Substitutions in a minibinder against a GGDEF domain-containing protein

The target was a GGDEF domain-containing protein, modelled with this sequence: MSEYRPISQLPWQVTEDEFLEEARGVGPGGACCAFVIDVSIPQSARSGYAALVIAYARADEPVCIQPDGSAILLVRDGGADAGRVVARRILDQMRRLALDQTLHAAVVPIAADPATAMSDARAAAEAAAPGTIPGSGPSPG

The starting minibinder was: STEERIERRIEALMEEAEEKGLSEEAIRRLAAVAAFFRIIKEADEDELSEELKEKFYEPLEKALDEFYEEYIKDAQ

Folding the sequences together gives this model.
Amino acid sequence: MSEYRPISQLPWQVTEDEFLEEARGVGPGGACCAFVIDVSIPQSARSGYAALVIAYARADEPVCIQPDGSAILLVRDGGADAGRVVARRILDQMRRLALDQTLHAAVVPIAADPATAMSDARAAAEAAAPGTIPGSGPSPG
Amino acid sequence: STEERIERRIEALMEEAEEKGLSEEAIRRLAAVAAFFRIIKEADEDELSEELKEKFYEPLEKALDEFYEEYIKDAQ
Repeated sequence: MSEYRPISQLPWQVTEDEFLEEARGVGPGGACCAFVIDVSIPQSARSGYAALVIAYARADEPVCIQPDGSAILLVRDGGADAGRVVARRILDQMRRLALDQTLHAAVVPIAADPATAMSDARAAAEAAAPGTIPGSGPSPG
Repeated sequence: STEERIERRIEALMEEAEEKGLSEEAIRRLAAVAAFFRIIKEADEDELSEELKEKFYEPLEKALDEFYEEYIKDAQ
């Protein structure tokens, strides 16, 4: 009951099972983008960041919200390179809103197993400097 | 108040989006921004003080401005 309001009120998200099923259908041509919210942000506000990720995602970029408020986005095509373009677009929007310094992002290609890609992307985001995307350098615009 | 202003802006944009028949993508973005507002507005004050909520309302208003510029301003 305590988690009902933040997660259940976000439109256009998919469940983790739905995300993984879709990612399996996409296969190795896809990527996972993870957006992890900085620990300085109170728990009750973290799903708000996920709502903003959904706001700036395209219709063909399903977003799965994790219990900690982090967001995982599916890129269907173009692998990690396309994923970095998508993640950069979203981080640039967060930068315009002055929210990028509390958001960590990373992109991992879907190789053999989407669940591993999801987990690896989240771990990489947790380790990343805020406002950056590993492998693409700071904010090239 | 800032909350009342944001709520009225969201309502007005939703009405205009319906009137203009905007795309599913536009409707989705507006709904997601509205969900963000509701999450922040309804957060327990013990977890989000009024001062901290205000820091999220500024990005919200900018997101609504960007929605208007991208989907409303140039639509016929």

All structures and binding effects described here were computed, and experiments would be needed to confirm them.

Mutant 1 carried A31D in the binder's second helix, where alanine lay against target Pro11 and Trp12. The modelled interaction got stronger. Asp31 only grazed target Arg5 and Leu10, but binder Arg28 gained a hydrogen bond to the backbone of target Ala57 and contact with Arg58, so the benefit may have been indirect. This became the running best.

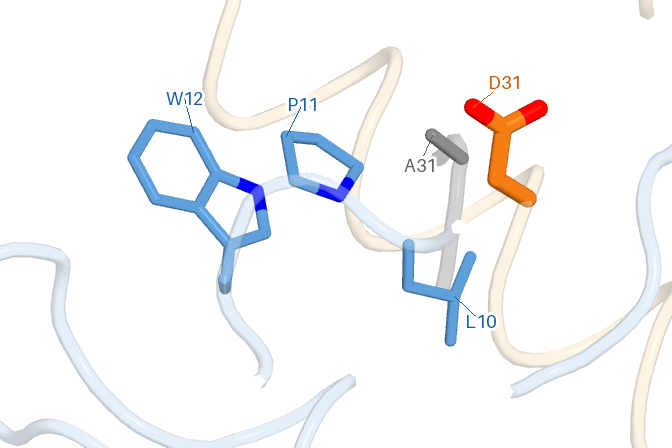
A31D near target Leu10, Pro11 and Trp12, with the old side chain gray, the new one orange and target residues blue. These views use one predicted model apiece and draw its polar contacts as dashes; the description keeps to bonds found in a majority of the models.

Mutant 2 was E24Q+A32Q, both in helix 2. Glu24 had brushed target Trp12, and Ala32 had rested on target Ala55. The pair was predicted to weaken binding greatly, and no reliable bound arrangement emerged. Glutamine may have been too large for the space at position 32, though neither substitution was tested alone.

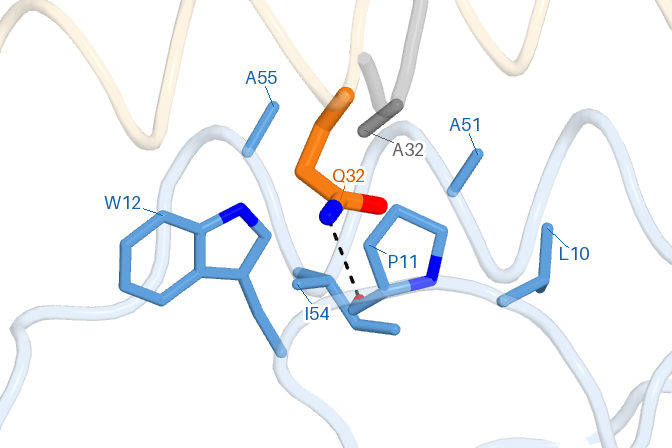
A32Q with target Trp12, Ala51, Ile54 and Ala55.

Mutant 3 introduced E25Q+E66M. Glu25 in helix 2 had no consistent partner, while Glu66 in helix 3 hydrogen-bonded to target Gln93 and formed a salt bridge with Arg96. The modelled interaction became much stronger. Gln25 hydrogen-bonded to the target backbone at Ala57 and Ala59 and touched Arg58, while Met66 settled against target Tyr56, Arg96 and Leu97. Either the amide's ability to donate hydrogen bonds or methionine's nonpolar packing could have helped. Both substitutions were carried forward.

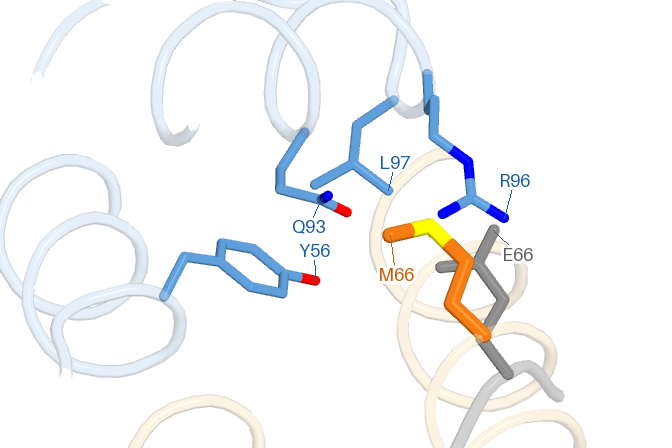
E66M among target Tyr56, Gln93, Arg96 and Leu97.

Mutant 4, E24Y+I39K, replaced a glutamate now lying on target Trp12 and a helix 2 isoleucine covering target Ser47 and Gly48. Predicted binding weakened. Tyr24 stayed on Trp12, and Lys39 met target Ser44 and Gly48. Putting a charge on this closely covered surface may have been costly.

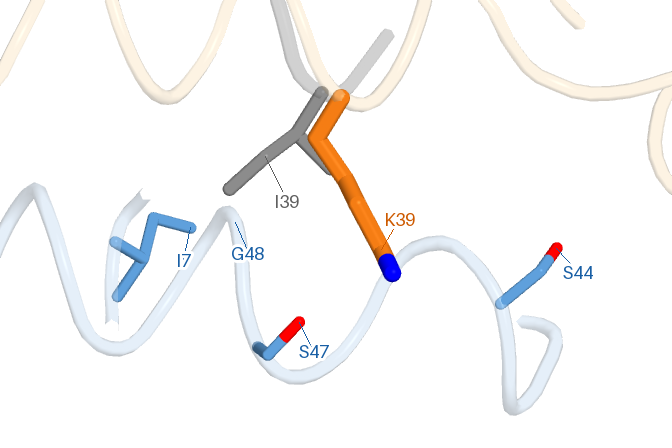
I39K beside target Ile7, Ser44, Ser47 and Gly48.

Mutant 5 combined V33A+E47R. Val33 in helix 2 had skimmed target Leu52 and Ala55, and Glu47 in the following loop had touched target Ser44. The modelled interaction got far weaker, and the binder could not be placed with confidence. The modest original contacts did not explain so large a loss.

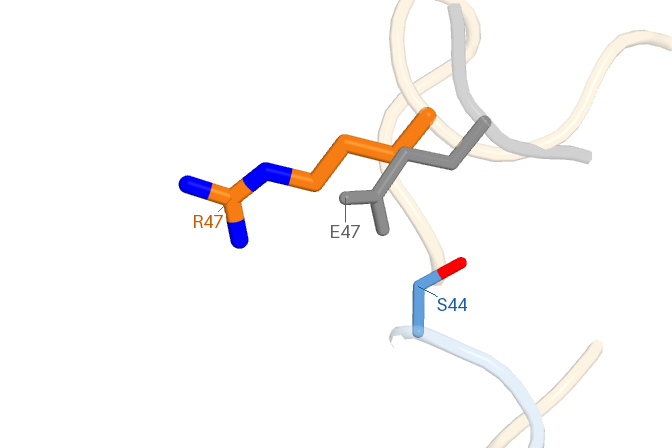
E47R next to target Ser44.

Mutant 6 carried R29M alone. Arg29 in helix 2 lay against target Ala55 and Tyr56 and hydrogen-bonded to the Ala55 backbone. This substitution was predicted to weaken binding sharply. Methionine kept both neighbours but could not supply the hydrogen bond, and binder Ala32 and Ile39 also lost some packing. The arginine probably anchored the binder at the end of this target helix.

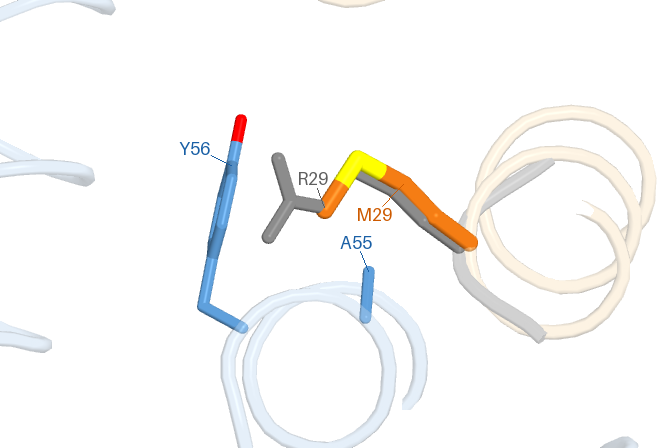
R29M against target Ala55 and Tyr56.

Mutant 7, R29Q+L52K, changed the same arginine along with binder Leu52 in helix 3, which touched target Pro42. Predicted binding was much weaker. Gln29 reached target Ala55 and Tyr56 without the backbone hydrogen bond, and Lys52 found no lasting partner. Glutamine was perhaps too short to stand in for arginine, although losing the leucine could also have mattered.

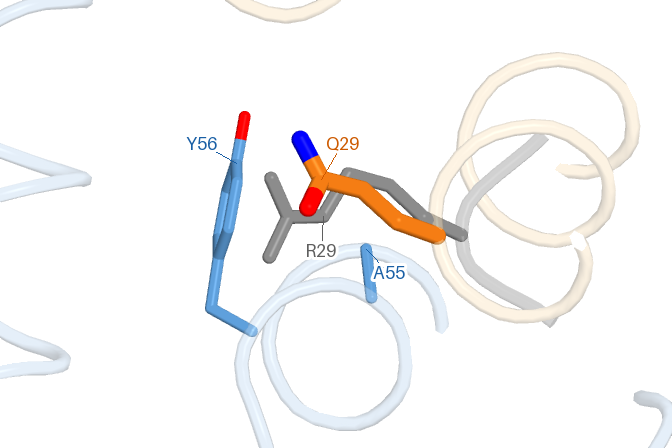
R29Q with target Ala55 and Tyr56.

In mutant 8, E24I+K62S, the old residues contacted target Trp12 and, from helix 3, target Leu97, respectively. The modelled interaction weakened. Ile24 remained on Trp12, whereas Ser62 scarcely reached Leu97, suggesting that lysine's long carbon chain had provided useful cover for the leucine.

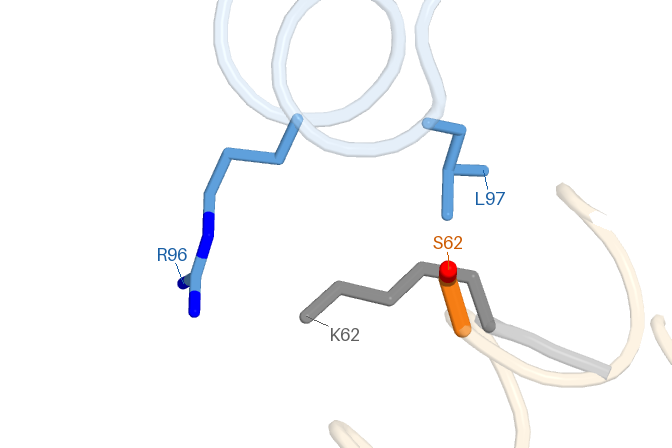
K62S near target Arg96 and Leu97.

Mutant 9 was R38Q+I39Q in helix 2. Arg38 had lightly touched the target from Tyr4 to Ile7, and Ile39 had covered target Ser47 and Gly48. Together they were predicted to weaken binding. Gln38 met target Tyr4, and Gln39 hydrogen-bonded to target Ser47 and the backbone of Ser44 and Gly48, but packing on target Trp12 and Ile54 diminished. The new polar contacts may not have repaid the cost of shedding water.

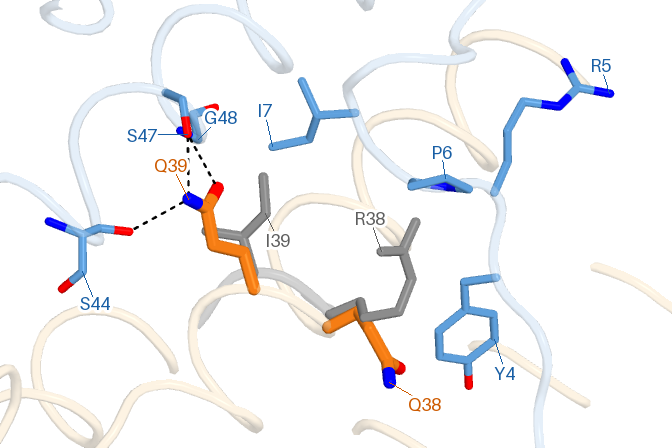
R38Q+I39Q with target Tyr4, Ile7, Ser44, Ser47 and Gly48.

Mutant 10 carried E24H+R28S+R38Q. Glu24 lay on target Trp12, and Arg38 skirted the target's N-terminal stretch. Arg28 touched target Trp12, Ile54, Ala57 and Ala59 and hydrogen-bonded to the backbone of Ile54 and Arg58. The modelled interaction got weaker. His24 and Ser28 both contacted target Pro11 and Trp12, and Gln38 reached target Tyr4. The loss of backbone hydrogen bonds with the short serine was a plausible cause.

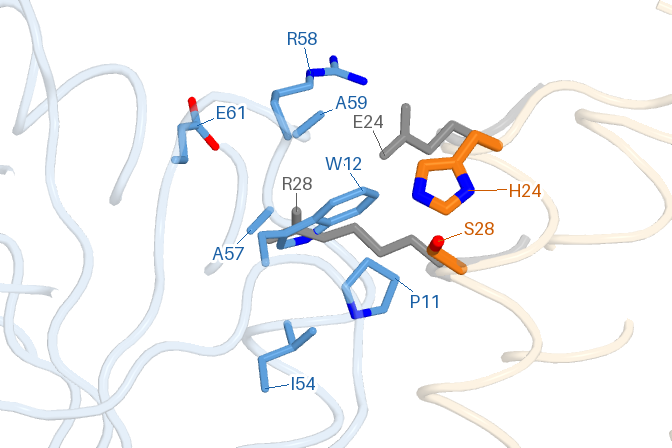
E24H+R28S near target Pro11, Trp12, Ile54 and Arg58.

Mutant 11, E24W+R28W+A35K, again replaced Glu24 and Arg28 beside target Trp12, plus a helix 2 alanine that grazed target Leu10 and Ala51. Predicted binding weakened severely, with no dependable complex. Bulky side chains along one helical face may have crowded the site, and tryptophan was unlikely to reproduce arginine's hydrogen bonds.

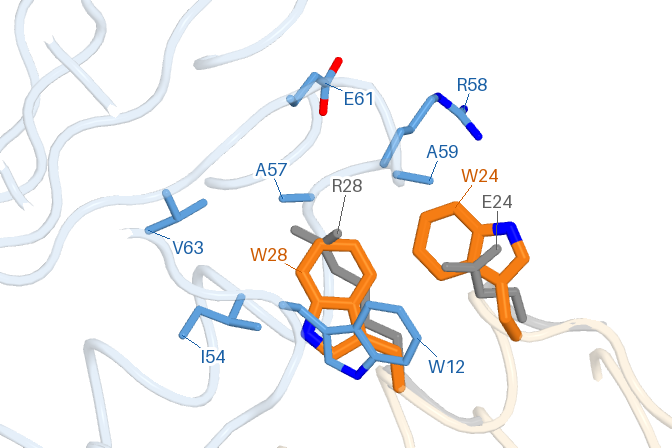
E24W+R28W overlaid on the earlier design's pose, with target Trp12, Ile54, Arg58 and Ala59.

Mutant 12 made the substitution R29F, at the arginine bonded to the backbone of target Ala55. The modelled interaction was far weaker. Phenylalanine lay against target Ala55 and Tyr56, while binder Met66 lost contact with Tyr56. Like methionine and glutamine, it preserved local packing without the hydrogen bond, supporting the inference that packing alone was insufficient here.

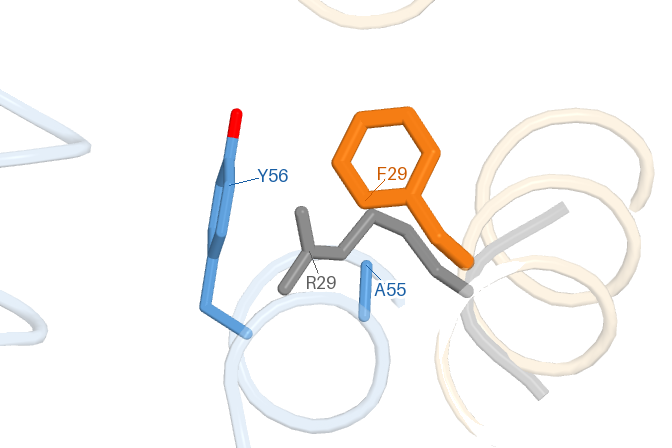
R29F beside target Ala55 and Tyr56.

Mutant 13 combined R28K+V33I+P59A. Arg28 lay on target Trp12 and bonded to the backbone of Ile54 and Arg58, Val33 skimmed target Leu52 and Ala55, and Pro59 in helix 3 touched target Leu99. The set was predicted to strengthen binding. Lys28 stayed on Trp12 and hydrogen-bonded to the target backbone at Ile54 and Ala57, Ile33 remained marginal, and binder Ala59 contacted target Leu97 and Leu99. The binder's loop contacts around target Ser44 also shifted. Removing proline may have steadied helix 3, but no single substitution could be credited. All three entered the running best.

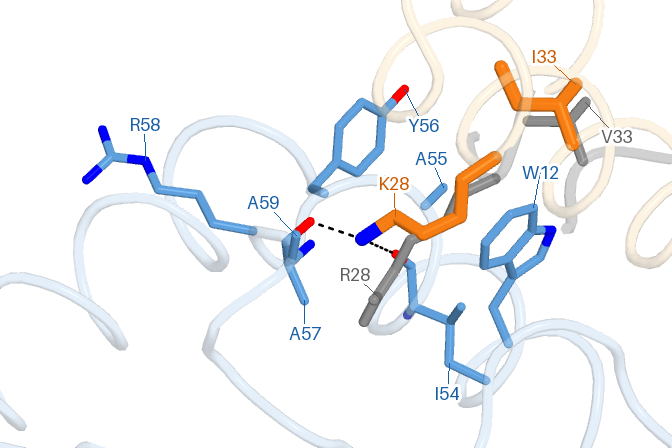
R28K+V33I with target Trp12, Ile54, Ala55, Tyr56 and Ala57.

Mutant 14 was E24D+I39A+A59Q. Glu24 touched target Trp12, Ile39 now spanned target Leu10, Ala45, Ser47 and Gly48, and binder Ala59 met target Leu97 and Leu99. The modelled interaction weakened greatly. Gln59 kept both leucines, but Asp24 and Ala39 hardly reached the target. Shortening those side chains probably left the surface poorly covered.

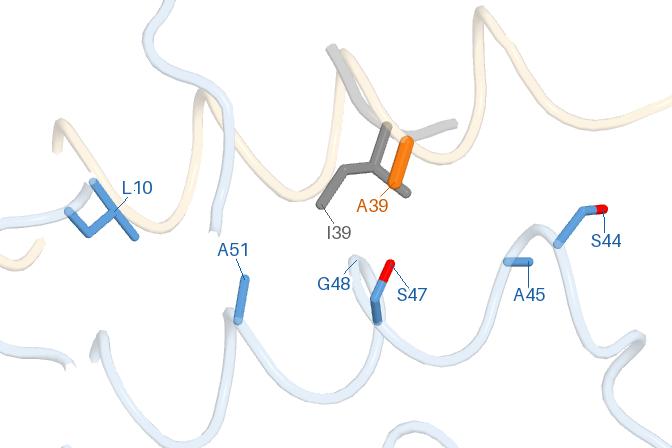
I39A among target Leu10, Ala45, Ser47 and Gly48.

Mutant 15 carried only E24F, at the glutamate resting on target Trp12. Predicted binding was about the same. Phe24 touched target Trp12 and Ala59, while binder Lys28 lost its packing against target Ile54. Position 24 apparently did not require a charge, and the running best was retained.

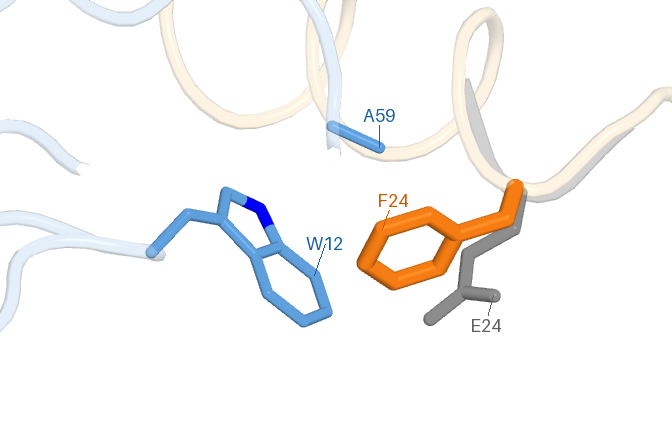
E24F next to target Trp12 and Ala59.

Mutant 16 introduced D31N+L48I. Asp31 by now hydrogen-bonded to target Trp12, and Leu48 in the binder's loop brushed target Pro42 and Ala45. The modelled interaction hardly changed. Asn31 touched Trp12 without the hydrogen bond, suggesting that the bond was dispensable, and Ile48 stayed peripheral. Neither substitution was kept.

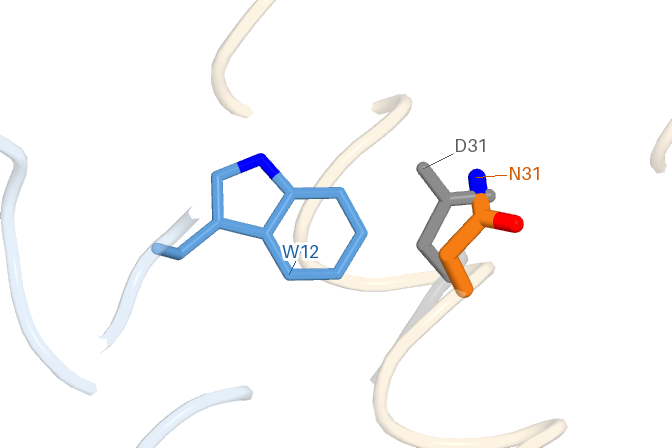
D31N beside target Trp12.

Mutant 17, A63Y, replaced a helix 3 alanine that sat against target Leu97. It was predicted to weaken binding substantially. Tyrosine reached target Leu52, Ala55, Tyr56 and Leu97, but binder Ala32 lost target Ile54, and binder Met66 lost Tyr56. Despite its wider contacts, the ring may have wedged apart surfaces that already fitted.

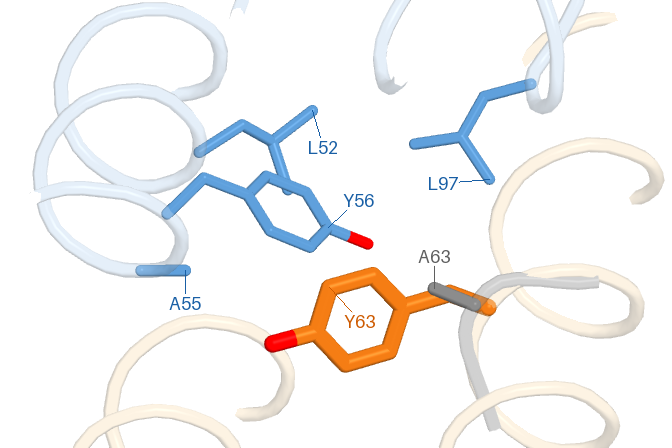
A63Y among target Leu52, Ala55, Tyr56 and Leu97.

Mutant 18 was K62R+M66F. Both old residues touched target Leu97, and Met66 also met target Tyr56 and Arg96. Predicted binding stayed essentially level. Arg62 added a hydrogen bond to the Leu97 backbone, while Phe66 kept Arg96 and Leu97 but lost Tyr56. Gain and loss may have cancelled, and the pair was not carried forward.

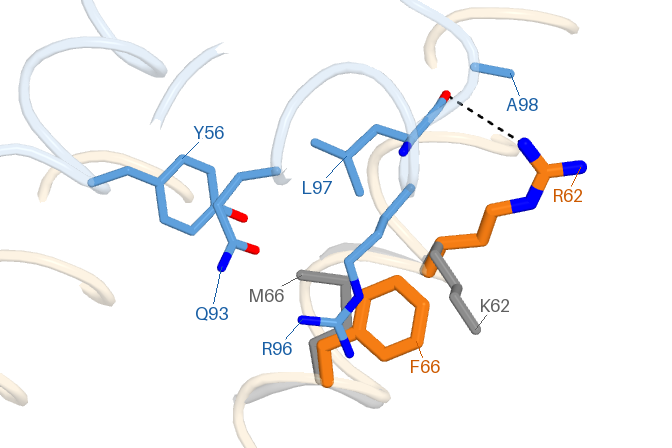
K62R+M66F with target Tyr56, Arg96 and Leu97.

Mutant 19 carried K28E+I39E. Lys28 had hydrogen-bonded to the backbone of target Ile54 and Ala57, and Ile39 had covered the patch around target Gly48. The modelled interaction got much weaker, leaving no trustworthy placement. Glutamate cannot ordinarily donate hydrogen bonds to backbone carbonyls and is costly to bury, so either substitution could have been responsible.

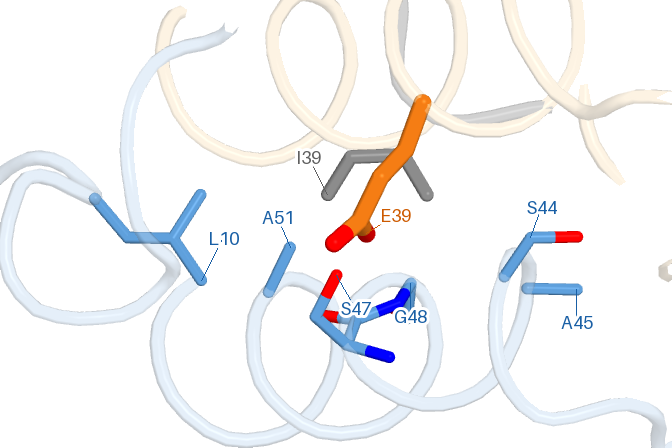
I39E overlaid on the earlier design's pose, with target Leu10, Ala45, Ser47 and Gly48.

The best design overall was mutant 13, carrying E25Q+R28K+A31D+V33I+P59A+E66M, and its modelled interaction was much stronger than that of the starting design. Its sequence was: STEERIERRIEALMEEAEEKGLSEQAIKRLDAIAAFFRIIKEADEDELSEELKEKFYEALEKALDMFYEEYIKDAQ

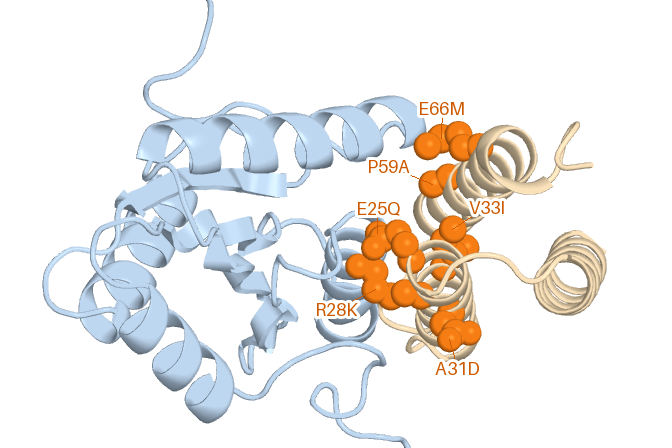
The whole final complex, with the target pale blue, the binder pale orange and side chains that differ from the start as orange spheres.

Against this target, the predictions favored long hydrogen-bond donors facing the target backbone from Ile54 to Ala59: glutamine at binder position 25, lysine or arginine at 28, and arginine at 29. The evidence was clearest for Arg29, which was replaced on its own. They also favored nonpolar cover, with binder Ile39 over target Gly48 and Met66 against target Tyr56, Arg96 and Leu97, alongside a long side chain at 62 and alanine at 59. Those preferences came from combined substitutions and were less certain. Binder Phe36 and Phe56 contributed packing but were never varied, while positions 24 and 31 tolerated some change near target Trp12.

The predictions disfavored giving up the backbone hydrogen bonds at binder positions 28 and 29, placing a charged, polar or very small residue at 39, and enlarging the alanine at 63 and possibly those at 32 and 35. Added contacts did not by themselves strengthen predicted binding, particularly when existing packing was lost in exchange.